The site examined here poses a problem of mixed charge. Acidic side chains lie close to arginines along the helices of the target, with a few greasy side chains and prolines between them. A binder must therefore offer positive groups to the acids and negative groups to the arginines without placing either beside its own kind, and must still cover the nonpolar patches. The target is the antitoxin component of a toxin-antitoxin system, a ribbon-helix-helix domain protein from Paenibacillaceae. The binder is an antibody Fv.

Structures and outcomes alike were computed, not measured: each verdict on binding rests on how the interface of a predicted structure scored.

Target sequence: MSFDDLLKELQGQKSVQEDPDNISLEKLFNESFMRKHSSHSSFGDFVVKGNFQVETHEDIDNIPDELFDRHVSRETDFPDWKSMLEQAKADHAAAMK

Starting design, heavy and light variable domains: VH: EVQLVESGGGLVKPGGSLRLSCAASGFTFSKDWMHWVRQAPGKGLEWVSSISYNGKHTYYADSVKGRFTISRDNSGNSLFLQMNSLRVEDTAVYYCAREGELIVGGQNTIALDNWGQGTLVTVSS VL: QSVLTQTPSASGTPGQRVTISCSGSRSNIGKQYVYWFQQFPGAAPQLLIYRNNERPSGVPARFSGSKSDTSASLAISGLRSEDEAHYYCAALDRSIKGYVFGGGTKVTVL

The predicted pose of the binder on its target:
């Protein structure tokens, strides 16, 4: 195995096939998605509007559903986080084809 | 002063229909989710249906799906429940309830903070 | 079926502490805020506790709520005759996408 082969393998960790349940929030909720479904241009702006500290899916799981779900309902055209997340996953999967 | 006033209850035969109304005043009706909750005589509270602030999302208890339709008129500050194919087990006092936003420690939270007086629906042959 | 389980009754004499339990699941109490409602005979329910342990304006401090895992508790310290009522716990349920209520607890002041 050449040094180049090893380097590609290390760098290729970013090219490993994504698990739909492990796609980062920033990739799922890109600018196109956020502008289509809300008045925000980014997921970061959407989160900051509600005074939430969110970087990962786990951060959202630790927020009581009603706080985040009603924030989603107020700031987007979705009724809750689950609906918003499912649409973003579907859009991301469609874009990968 | 927040007020919710239900109307439209009454006596109806099984299989019949009724339309309940809830008149809202004293708050910005179009900002809040609204709910119907019922209470059979001598029994506990049972959630029936919910509607989002803009009316685009509706939810129903399994016991009423396909028979009941929740709706709202935000310009008229009114909530409605159309009840079709009524059954004896639908006999209850029906309350409308506001899901208000409360600020606690600088954070928004929600609560069913205001309820109407209720309207009685009796389904009997 | 996400019905919350409450003790059906509780009683005490004036000045005593009464505790009401409420048991649910991860789809409701485990991930959601707990609410408590007080209902006097012939009247609509009134919000007593929200956000697990917060009191709306006008609710005396002798009412307190708590939550642990999938269970919740309402305590009434310094029980008074005017506390005789039915008490209901409630939470949103992730599975049914609506509220679930306990069966209610009748508090009797002896």
């Amino acid at each position: 195995m050449s040094f180049d082969d090893l380097l590609k393998e290390l760098q290729g960790q970013k090219s490993v096939q994504e698990d739909p349940d492990n796609i980062s929030l920033e990739k799922l909720f890109n600018e196109s998605f956020m502008r289509k479904h809300s008045s925000h241009s980014s997921f970061g702006d959407f989160v900051v509007k509600g005074n939430f500290q969110v970087e990962t899916h786990e951060d959202i799981d630790n927020i009581p559903d009603e706080l985040f779900d009603r924030h989603v309902s107020r700031e987007t055209d979705f009724p809750d986080w689950k609906s918003m997340l499912e649409q973003a996953k579907a859009d991301h999967a469609a874009a990968m084809k | 002063e927040v007020q919710l006033v239900e109307s439209g209850g009454g006596l109806v035969k099984p299989g019949g229909s009724l339309r309940l109304s809830c008149a809202a005043s004293g708050f910005t009706f179009s900002k809040d989710w609204m709910h119907w909750v019922r209470q059979a005589p001598g029994k506990g509270l049972e959630w029936v249906s919910s509607i989002s602030y803009n009316g685009k999302h509706t939810y129903y208890a399994d016991s009423v799906k396909g028979r009941f339709t929740i709706s709202r008129d935000n310009s008229g500050n009114s909530l409605f429940l159309q009840m079709n194919s009524l059954r004896v087990e639908d006999t209850a006092v029906y309350y409308c309830a506001r899901e208000g936003e409360l600020i606690v420690g600088g954070q928004n939270t929600i609560a069913l903070d205001n309820w109407g007086q209720g309207t009685l629906v009796t389904v009997s042959s | 079926q996400s019905v919350l389980t409450q003790t059906p009754s509780a009683s005490g004499t004036p000045g005593q502490r009464v505790t009401i339990s409420c048991s649910g699941s991860r789809s409701n109490i485990g991930k959601q805020y707990v609410y408590w409602f007080q209902q006097f005979p012939g009247a609509a329910p009134q919000l007593l506790i929200y956000r697990n342990n917060e009191r709306p304006s006008g609710v005396p401090a002798r009412f307190s709520g708590s939550k642990s895992d999938t269970s919740a508790s309402l305590a009434i310290s310094g029980l008074r005759s005017e506390d005789e009522a039915h008490y209901y716990c409630a939470a949103l349920d992730r599975s049914i996408k609506g509220y679930v209520f306990g069966g209610g607890t009748k508090v009797t002041v002896l």

Binder residues carry the prefix H: or L: for heavy or light chain, and residues without a prefix belong to the target. Numbers run sequentially along each chain and do not follow an antibody numbering scheme.

In the starting model, the heavy chain worked mainly on the arginines. H:Glu99 formed a salt bridge with Arg70, H:Glu101 formed one with Arg74, and H:Trp33 packed against Arg70. The light chain addressed the acids: L:Arg94 paired with Asp65, while L:Gln32 and L:Tyr35 hydrogen-bonded to Asp65 and Glu66. This design was the first template.

## Variant 1: H:Gly106 to Phe

H:Gly106, in CDR-H3, came only marginally near Asn51. The mutation put a large aromatic side chain at this position. The variant scored level with the template, which was retained. In the new model the backbone of H:Phe106 hydrogen-bonded to Asn51, and the backbone of H:Lys31 gained a hydrogen bond to Arg74. The phenyl ring itself found no partner on the target, which may be why the added bulk brought no predicted gain.

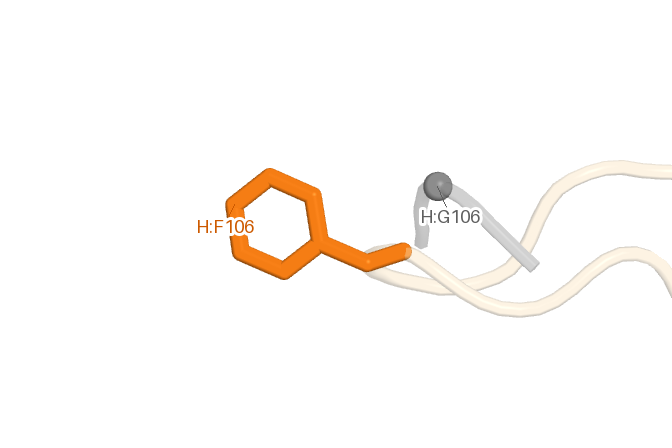
Close-up of H:Gly106 to Phe, with the old side chain gray, the new one orange and the target's residues, where shown, blue; here no target residue is close enough to be drawn. The close-ups each come from a single predicted structure, whose polar contacts are dashed; the text goes by what most predictions agree on, which may be fewer bonds.

## Variant 2: H:Tyr53 to Pro, H:Glu99 to Gly, L:Tyr33 to Phe

Three mutations were made together. H:Tyr53, in CDR-H2, hydrogen-bonded to the backbone of Ser73. H:Glu99, in CDR-H3, packed against Arg70 and held it in a salt bridge. L:Tyr33, in CDR-L1, lay against Pro64, Glu66 and Leu67. The combination was predicted to be severely damaging, and the template stayed in place. No reliable structure emerged for the variant, so its contacts cannot be described. Removing the negative partner of Arg70 is a likely contributor, but the three effects cannot be separated.

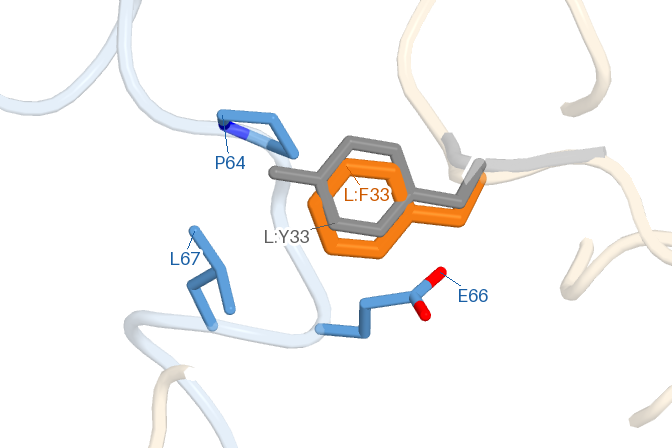
Close-up of L:Tyr33 to Phe, with the variant laid onto the earlier design's pose, near Pro64, Glu66 and Leu67.

## Variant 3: H:Trp33 to Val, H:Tyr53 to Asp, L:Tyr33 to Trp

H:Trp33, in CDR-H1, packed on Arg70. The other two positions were those of the previous variant, with H:Tyr53 at the Ser73 backbone and L:Tyr33 over Pro64, Glu66 and Leu67. This set scored below the template, which was kept. Again the model gave no dependable placement of the new side chains. Valine has no aromatic face to lay against Arg70, which may have contributed, although the shares of the three mutations remain unknown.

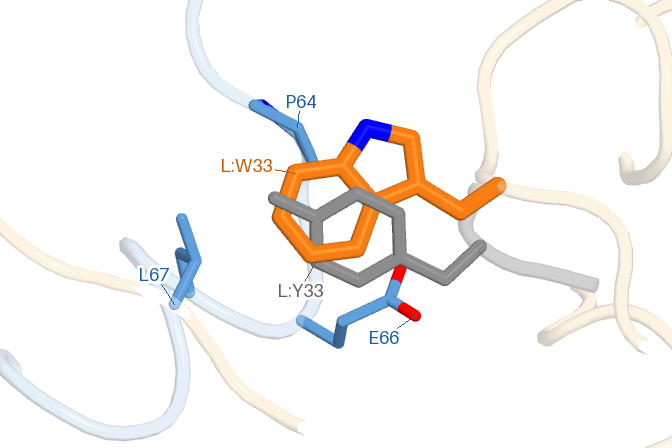
Close-up of L:Tyr33 to Trp beside Pro64, Glu66 and Leu67.

## Variant 4: H:Thr109 to Glu

H:Thr109, in CDR-H3, sat at the margin of the interface, only just within reach of Leu67. Glutamate is longer and negatively charged. Made alone, the mutation was computed to be strongly unfavorable, and the template did not change. The predicted interface was too uncertain to read contacts from it. A plausible reason is that a charged group was brought up to a nonpolar leucine that cannot pair with it.

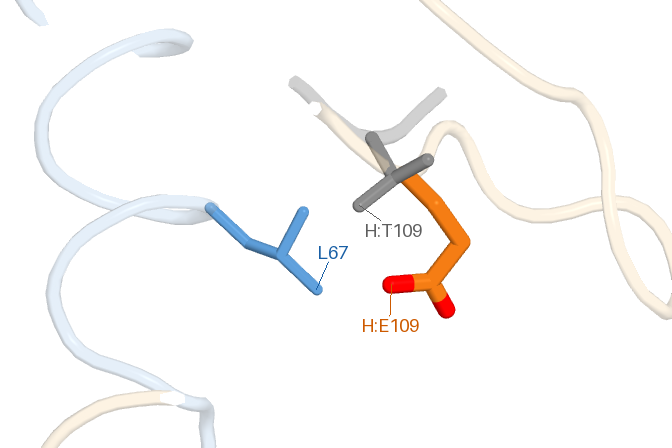
Close-up of H:Thr109 to Glu, with Leu67 of the target.

## Variant 5: L:Leu92 to Tyr

L:Leu92, in CDR-L3, packed on Glu66. Replacing it with tyrosine was predicted to be advantageous, and the variant became the new template. L:Tyr92 packed on both Asp65 and Glu66. Nearby, L:Tyr99 now packed on Glu66 and hydrogen-bonded to it, while L:Tyr33 gave up its packing on Glu66 and Leu67. The larger, partly polar tyrosine probably suits this acidic stretch better than leucine does.

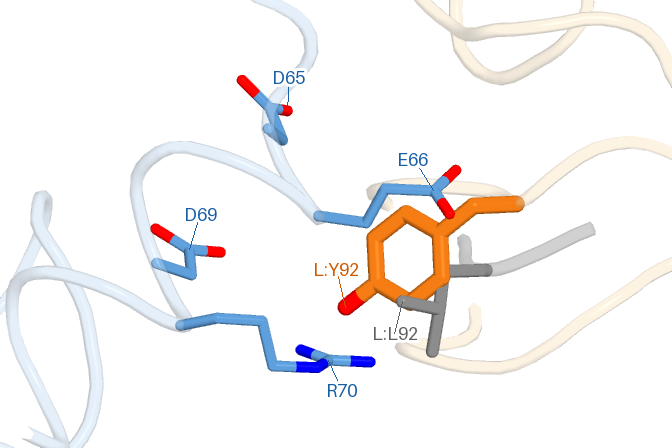
Close-up of L:Leu92 to Tyr, with Asp65, Glu66, Asp69 and Arg70 of the target.

## Variant 6: H:Trp33 to Tyr, L:Tyr33 to His

In the template, H:Trp33 packed on Arg70 and L:Tyr33 on Pro64. The pair of mutations scored above the template and was carried forward. H:Tyr33 packed on Arg70 and Arg74 and hydrogen-bonded to Ser73, while L:His33 stayed against Pro64. H:His57 also gained contacts, packing on Ser73 and Phe78 and hydrogen-bonding to the backbone of Phe78. In exchange, H:Tyr53 lost its hydrogen bond to the Ser73 backbone, and L:Tyr99 its packing on Glu66. Tyrosine keeps an aromatic ring for the arginines and adds a hydroxyl for Ser73, which may explain part of the gain; the share due to L:His33 is unresolved.

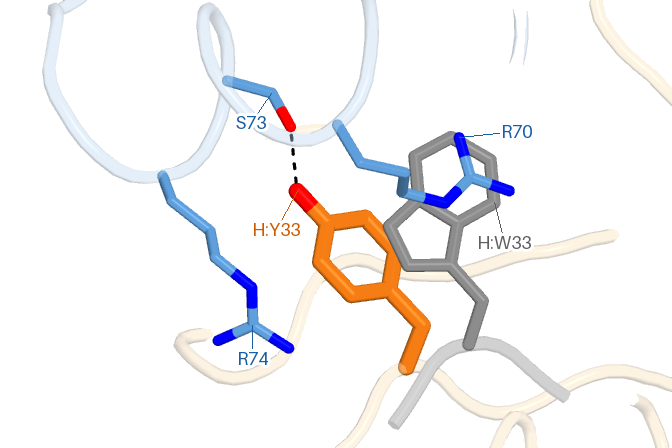
Close-up of H:Trp33 to Tyr, with Arg70, Ser73 and Arg74 of the target.

## Variant 7: L:Lys31 to Gln, L:Tyr92 to Glu

L:Lys31, in CDR-L1, hydrogen-bonded to the backbone of Asp61. L:Tyr92 packed on Asp65 and Glu66 and hydrogen-bonded to Asp69. Together the two mutations were predicted to diminish binding greatly, so the template stood. No trustworthy pose was available for comparison. Both mutations make the binder more negative opposite an acidic stretch, so repulsion is the likely cause, though the two cannot be weighed separately.

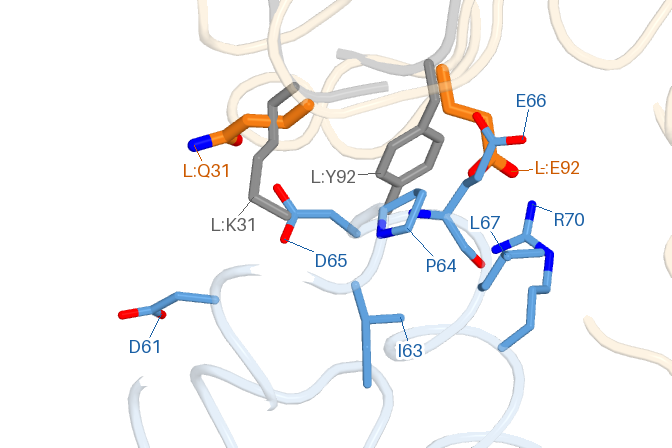
Close-up of L:Tyr92 to Glu and L:Lys31 to Gln, with the variant laid onto the earlier design's pose, near Asp61, Asp65 and Glu66.

## Variant 8: H:His57 to Leu, H:Asn108 to Phe, H:Ile110 to Pro

H:His57, in CDR-H2, packed on Ser73, Asp77, Phe78 and Pro79 and hydrogen-bonded to the Phe78 backbone. In CDR-H3, H:Asn108 made only marginal contact with Asn51 and Leu67, whereas H:Ile110 packed on Glu66 and Leu67. The triple change was computed to be favorable and gave the next template.

The binder shifted on the target. H:Leu57 kept only Pro79, H:Phe108 packed on Arg74, and H:Pro110 held the same two residues as isoleucine had. The backbone of H:Gly106 and the side chain of H:Gln107 both hydrogen-bonded to Asn51. There were costs: H:Tyr33 lost its hydrogen bond to Ser73, and H:Glu99 came close to Glu66, which has the same charge. The new packing of H:Phe108 on Arg74 may have helped, but no single mutation can be credited.

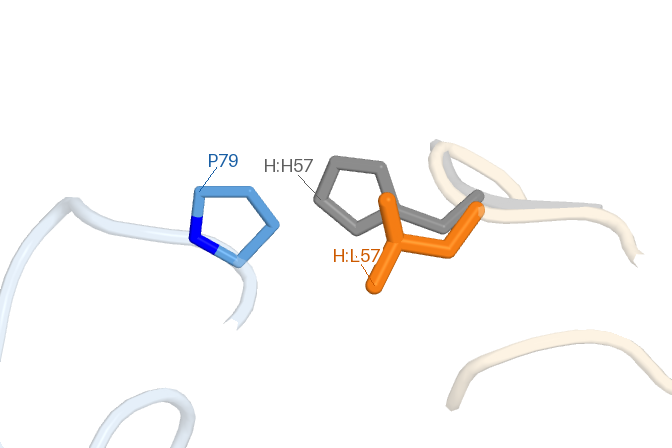
Close-up of H:His57 to Leu, with the old binder laid onto the new pose, beside Pro79.

## Variant 9: H:Tyr59 to Lys

H:Tyr59, in CDR-H2, was at the edge of the interface, just reaching Asp80. Lysine at this position was predicted to boost binding, and the variant replaced the template. Yet H:Lys59 made no lasting contact with the target in the model. The one recorded gain was elsewhere, where H:Tyr33 recovered its hydrogen bond to Ser73. The contacts do not fully explain the result; a general attraction between lysine and the acidic Asp80 is possible but was not seen as a salt bridge.

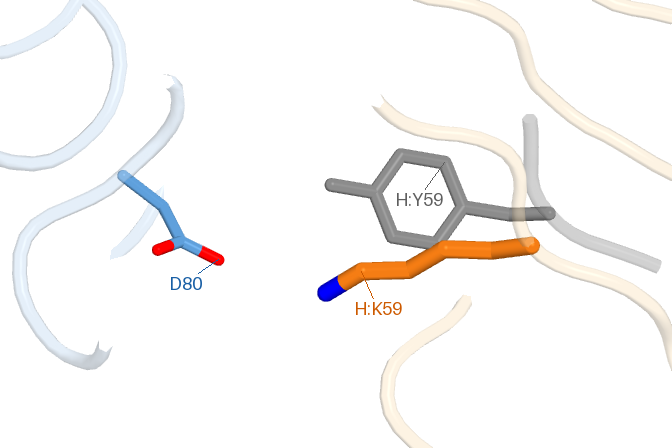
Close-up of H:Tyr59 to Lys, with Asp80 of the target.

## Variant 10: H:Leu57 to Phe, H:Glu99 to Trp

H:Leu57 packed on Pro79 and Asp80. H:Glu99 packed on Arg70 and formed a salt bridge with it, despite lying near Glu66. The double mutation scored far below the template, which was retained. H:Phe57 packed widely, on Ser73, Asp77, Phe78 and Pro79, but H:Trp99 found no steady partner. The pose moved, and the salt bridge between H:Glu101 and Arg74 was lost as well. Losing negative partners for two arginines probably outweighed the extra packing, though the two mutations were not tested apart.

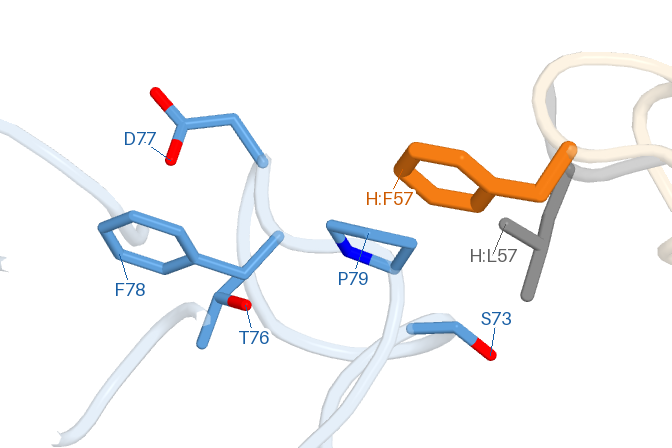
Close-up of H:Leu57 to Phe, with the old binder laid onto the new pose, near Ser73, Asp77, Phe78 and Pro79.

## Variant 11: H:Tyr33 to Val, H:Gly106 to Tyr, L:Tyr92 to Val

H:Tyr33 packed on Arg70 and hydrogen-bonded to Ser73, the backbone of H:Gly106 hydrogen-bonded to Asn51, and L:Tyr92 packed on Asp65 and Glu66. Changing all three was predicted to be highly damaging; the template was unchanged. The binder settled in a different place. H:Tyr106 packed on Ala95 and Met96, while H:Val33 and L:Val92 made only passing contact around Arg35. Two tyrosines that had engaged charged residues were gone, which may have loosened the original site, but the cause cannot be assigned to any one change.

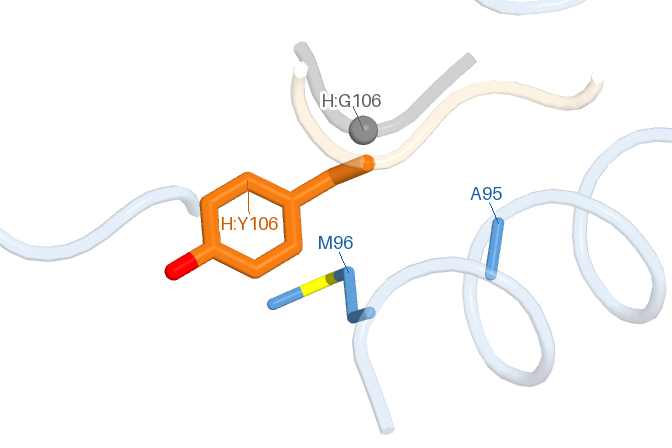
Close-up of H:Gly106 to Tyr, with the old binder laid onto the new pose, near Ala95 and Met96.

## Variant 12: L:Tyr99 to Asp

L:Tyr99, in CDR-L3, packed on Glu66 and hydrogen-bonded to it. Aspartate in its place was computed to be strongly unfavorable, and the template was kept. L:Asp99 held no steady contact, the pose shifted, and L:Gln32 lost its hydrogen bond to Asp65. The mutation removed an aromatic ring and introduced a negative charge near Glu66, so lost packing and repulsion are both plausible reasons.

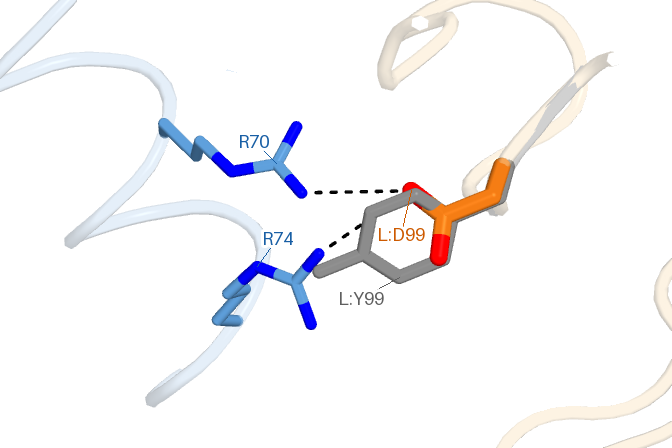
Close-up of L:Tyr99 to Asp, with the old binder laid onto the new pose, near Arg70 and Arg74.

## Variant 13: H:Tyr33 to Arg, H:Glu99 to Gly, L:Tyr92 to Ser

H:Tyr33 and H:Glu99 both engaged Arg70, the first by packing and the second chiefly by charge, and L:Tyr92 covered Asp65 and Glu66. With all three replaced, the variant fell far below the template, which remained in use. The prediction did not settle on a credible interface. Arginine in place of tyrosine, together with the loss of glutamate, would leave Arg70 facing positive charge with less to balance it. That is a reasonable inference, not an isolated effect.

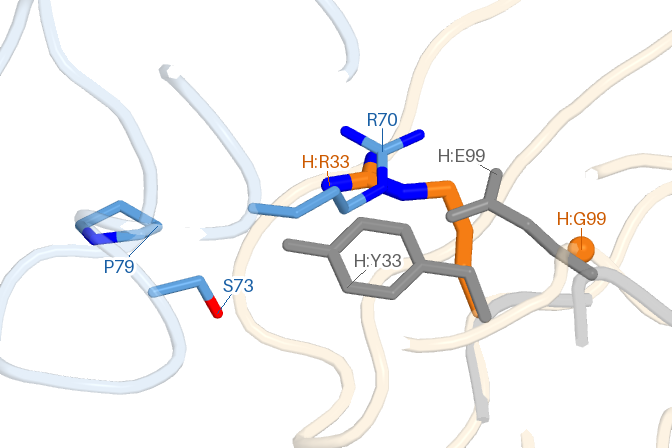
Close-up of H:Tyr33 to Arg and H:Glu99 to Gly, with the variant laid onto the earlier design's pose, near Arg70, Ser73 and Pro79.

## Variant 14: H:Phe108 to Tyr, L:Arg94 to Gln

H:Phe108 packed on Arg74. L:Arg94, in CDR-L3, formed salt bridges with Asp61 and Asp65 and hydrogen-bonded to the Asp61 backbone. The two mutations were predicted to diminish binding by a large margin, and the template carried on. Contacts could not be assigned with confidence. Glutamine is neutral and cannot form those salt bridges, which makes it the more obvious suspect, but the tyrosine was never tested without it.

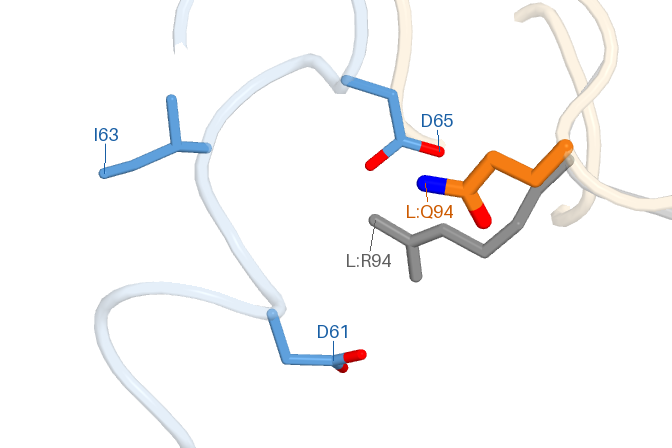
Close-up of L:Arg94 to Gln, with the variant laid onto the earlier design's pose, near Asp61, Ile63 and Asp65.

## Variant 15: L:Tyr99 to Gly

This mutation returned to L:Tyr99 and its packing and hydrogen bond on Glu66, this time removing the side chain altogether. It was predicted to be severely damaging, and the template held. No well-defined interface was modelled. Glycine adds no charge, so the loss of the tyrosine side chain seems enough to account for the drop.

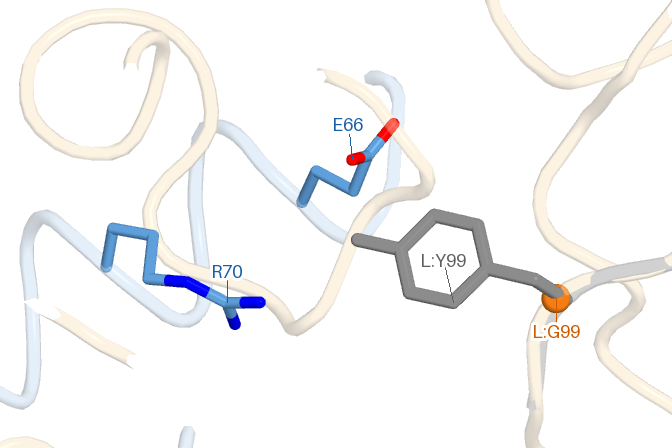
Close-up of L:Tyr99 to Gly, with the variant laid onto the earlier design's pose, near Glu66 and Arg70.

## Variant 16: H:Tyr33 to Leu

H:Tyr33 packed on Arg70 and hydrogen-bonded to Ser73. Leucine, introduced alone, scored far below the template, which again was not replaced. The binder took up a different pose, with H:Leu33 packing on Lys36. Leucine is nonpolar and not aromatic, so it could not replace the hydrogen bond to Ser73 or the ring against Arg70.

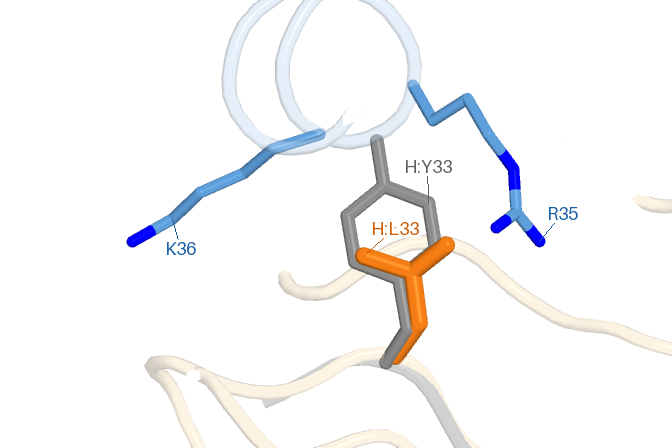
Close-up of H:Tyr33 to Leu, with the old binder laid onto the new pose, near Arg35 and Lys36.

## The best design and what the site favors

The best design overall was the variant that introduced H:Lys59. Relative to the start it carried H:Tyr33, H:Leu57, H:Lys59, H:Phe108, H:Pro110, L:His33 and L:Tyr92, and it was predicted to bind far better.

Final design, heavy and light variable domains: VH: EVQLVESGGGLVKPGGSLRLSCAASGFTFSKDYMHWVRQAPGKGLEWVSSISYNGKLTKYADSVKGRFTISRDNSGNSLFLQMNSLRVEDTAVYYCAREGELIVGGQFTPALDNWGQGTLVTVSS VL: QSVLTQTPSASGTPGQRVTISCSGSRSNIGKQHVYWFQQFPGAAPQLLIYRNNERPSGVPARFSGSKSDTSASLAISGLRSEDEAHYYCAAYDRSIKGYVFGGGTKVTVL

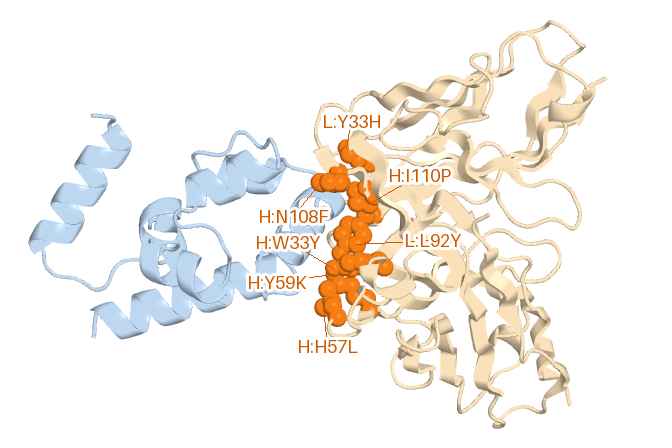
The whole final complex, with the target pale blue, the binder pale orange and the side chains that differ from the start as orange spheres.

The predictions favor a binder that matches charge along the helices and places tyrosines where acids and arginines meet. The firmest lessons come from mutations made alone. L:99 calls for tyrosine against Glu66, since both aspartate and glycine were strongly unfavorable. L:92 favors tyrosine over leucine; glutamate, valine and serine appeared there only in failing combinations. H:33 favors an aromatic side chain that can also hydrogen-bond, set between Arg70 and Ser73. Leucine alone failed there, as did sets containing valine or arginine. H:109 should not carry glutamate.

Other lessons are less certain. H:Glu99 appears to be needed as the partner of Arg70, because every set that replaced it fared worse, and H:Glu101 serves Arg74 in the same way, though it was never mutated. L:Arg94 and L:Lys31 supply positive charge to Asp61 and its neighbors, and the sets that neutralized either one scored far lower. H:Leu57 against Pro79, H:Phe108 against Arg74 and H:Pro110 against Glu66 and Leu67 arrived together, so their separate worth is unknown. So is that of L:His33 beside Pro64. Lysine at H:59 was favored without a contact to explain it. Bulk at H:106 brought no predicted gain.

Above all, the predictions advise against negative charge facing Asp65 and Glu66, against leaving the arginines without acidic partners, and against trading the contact tyrosines for small or purely aliphatic side chains.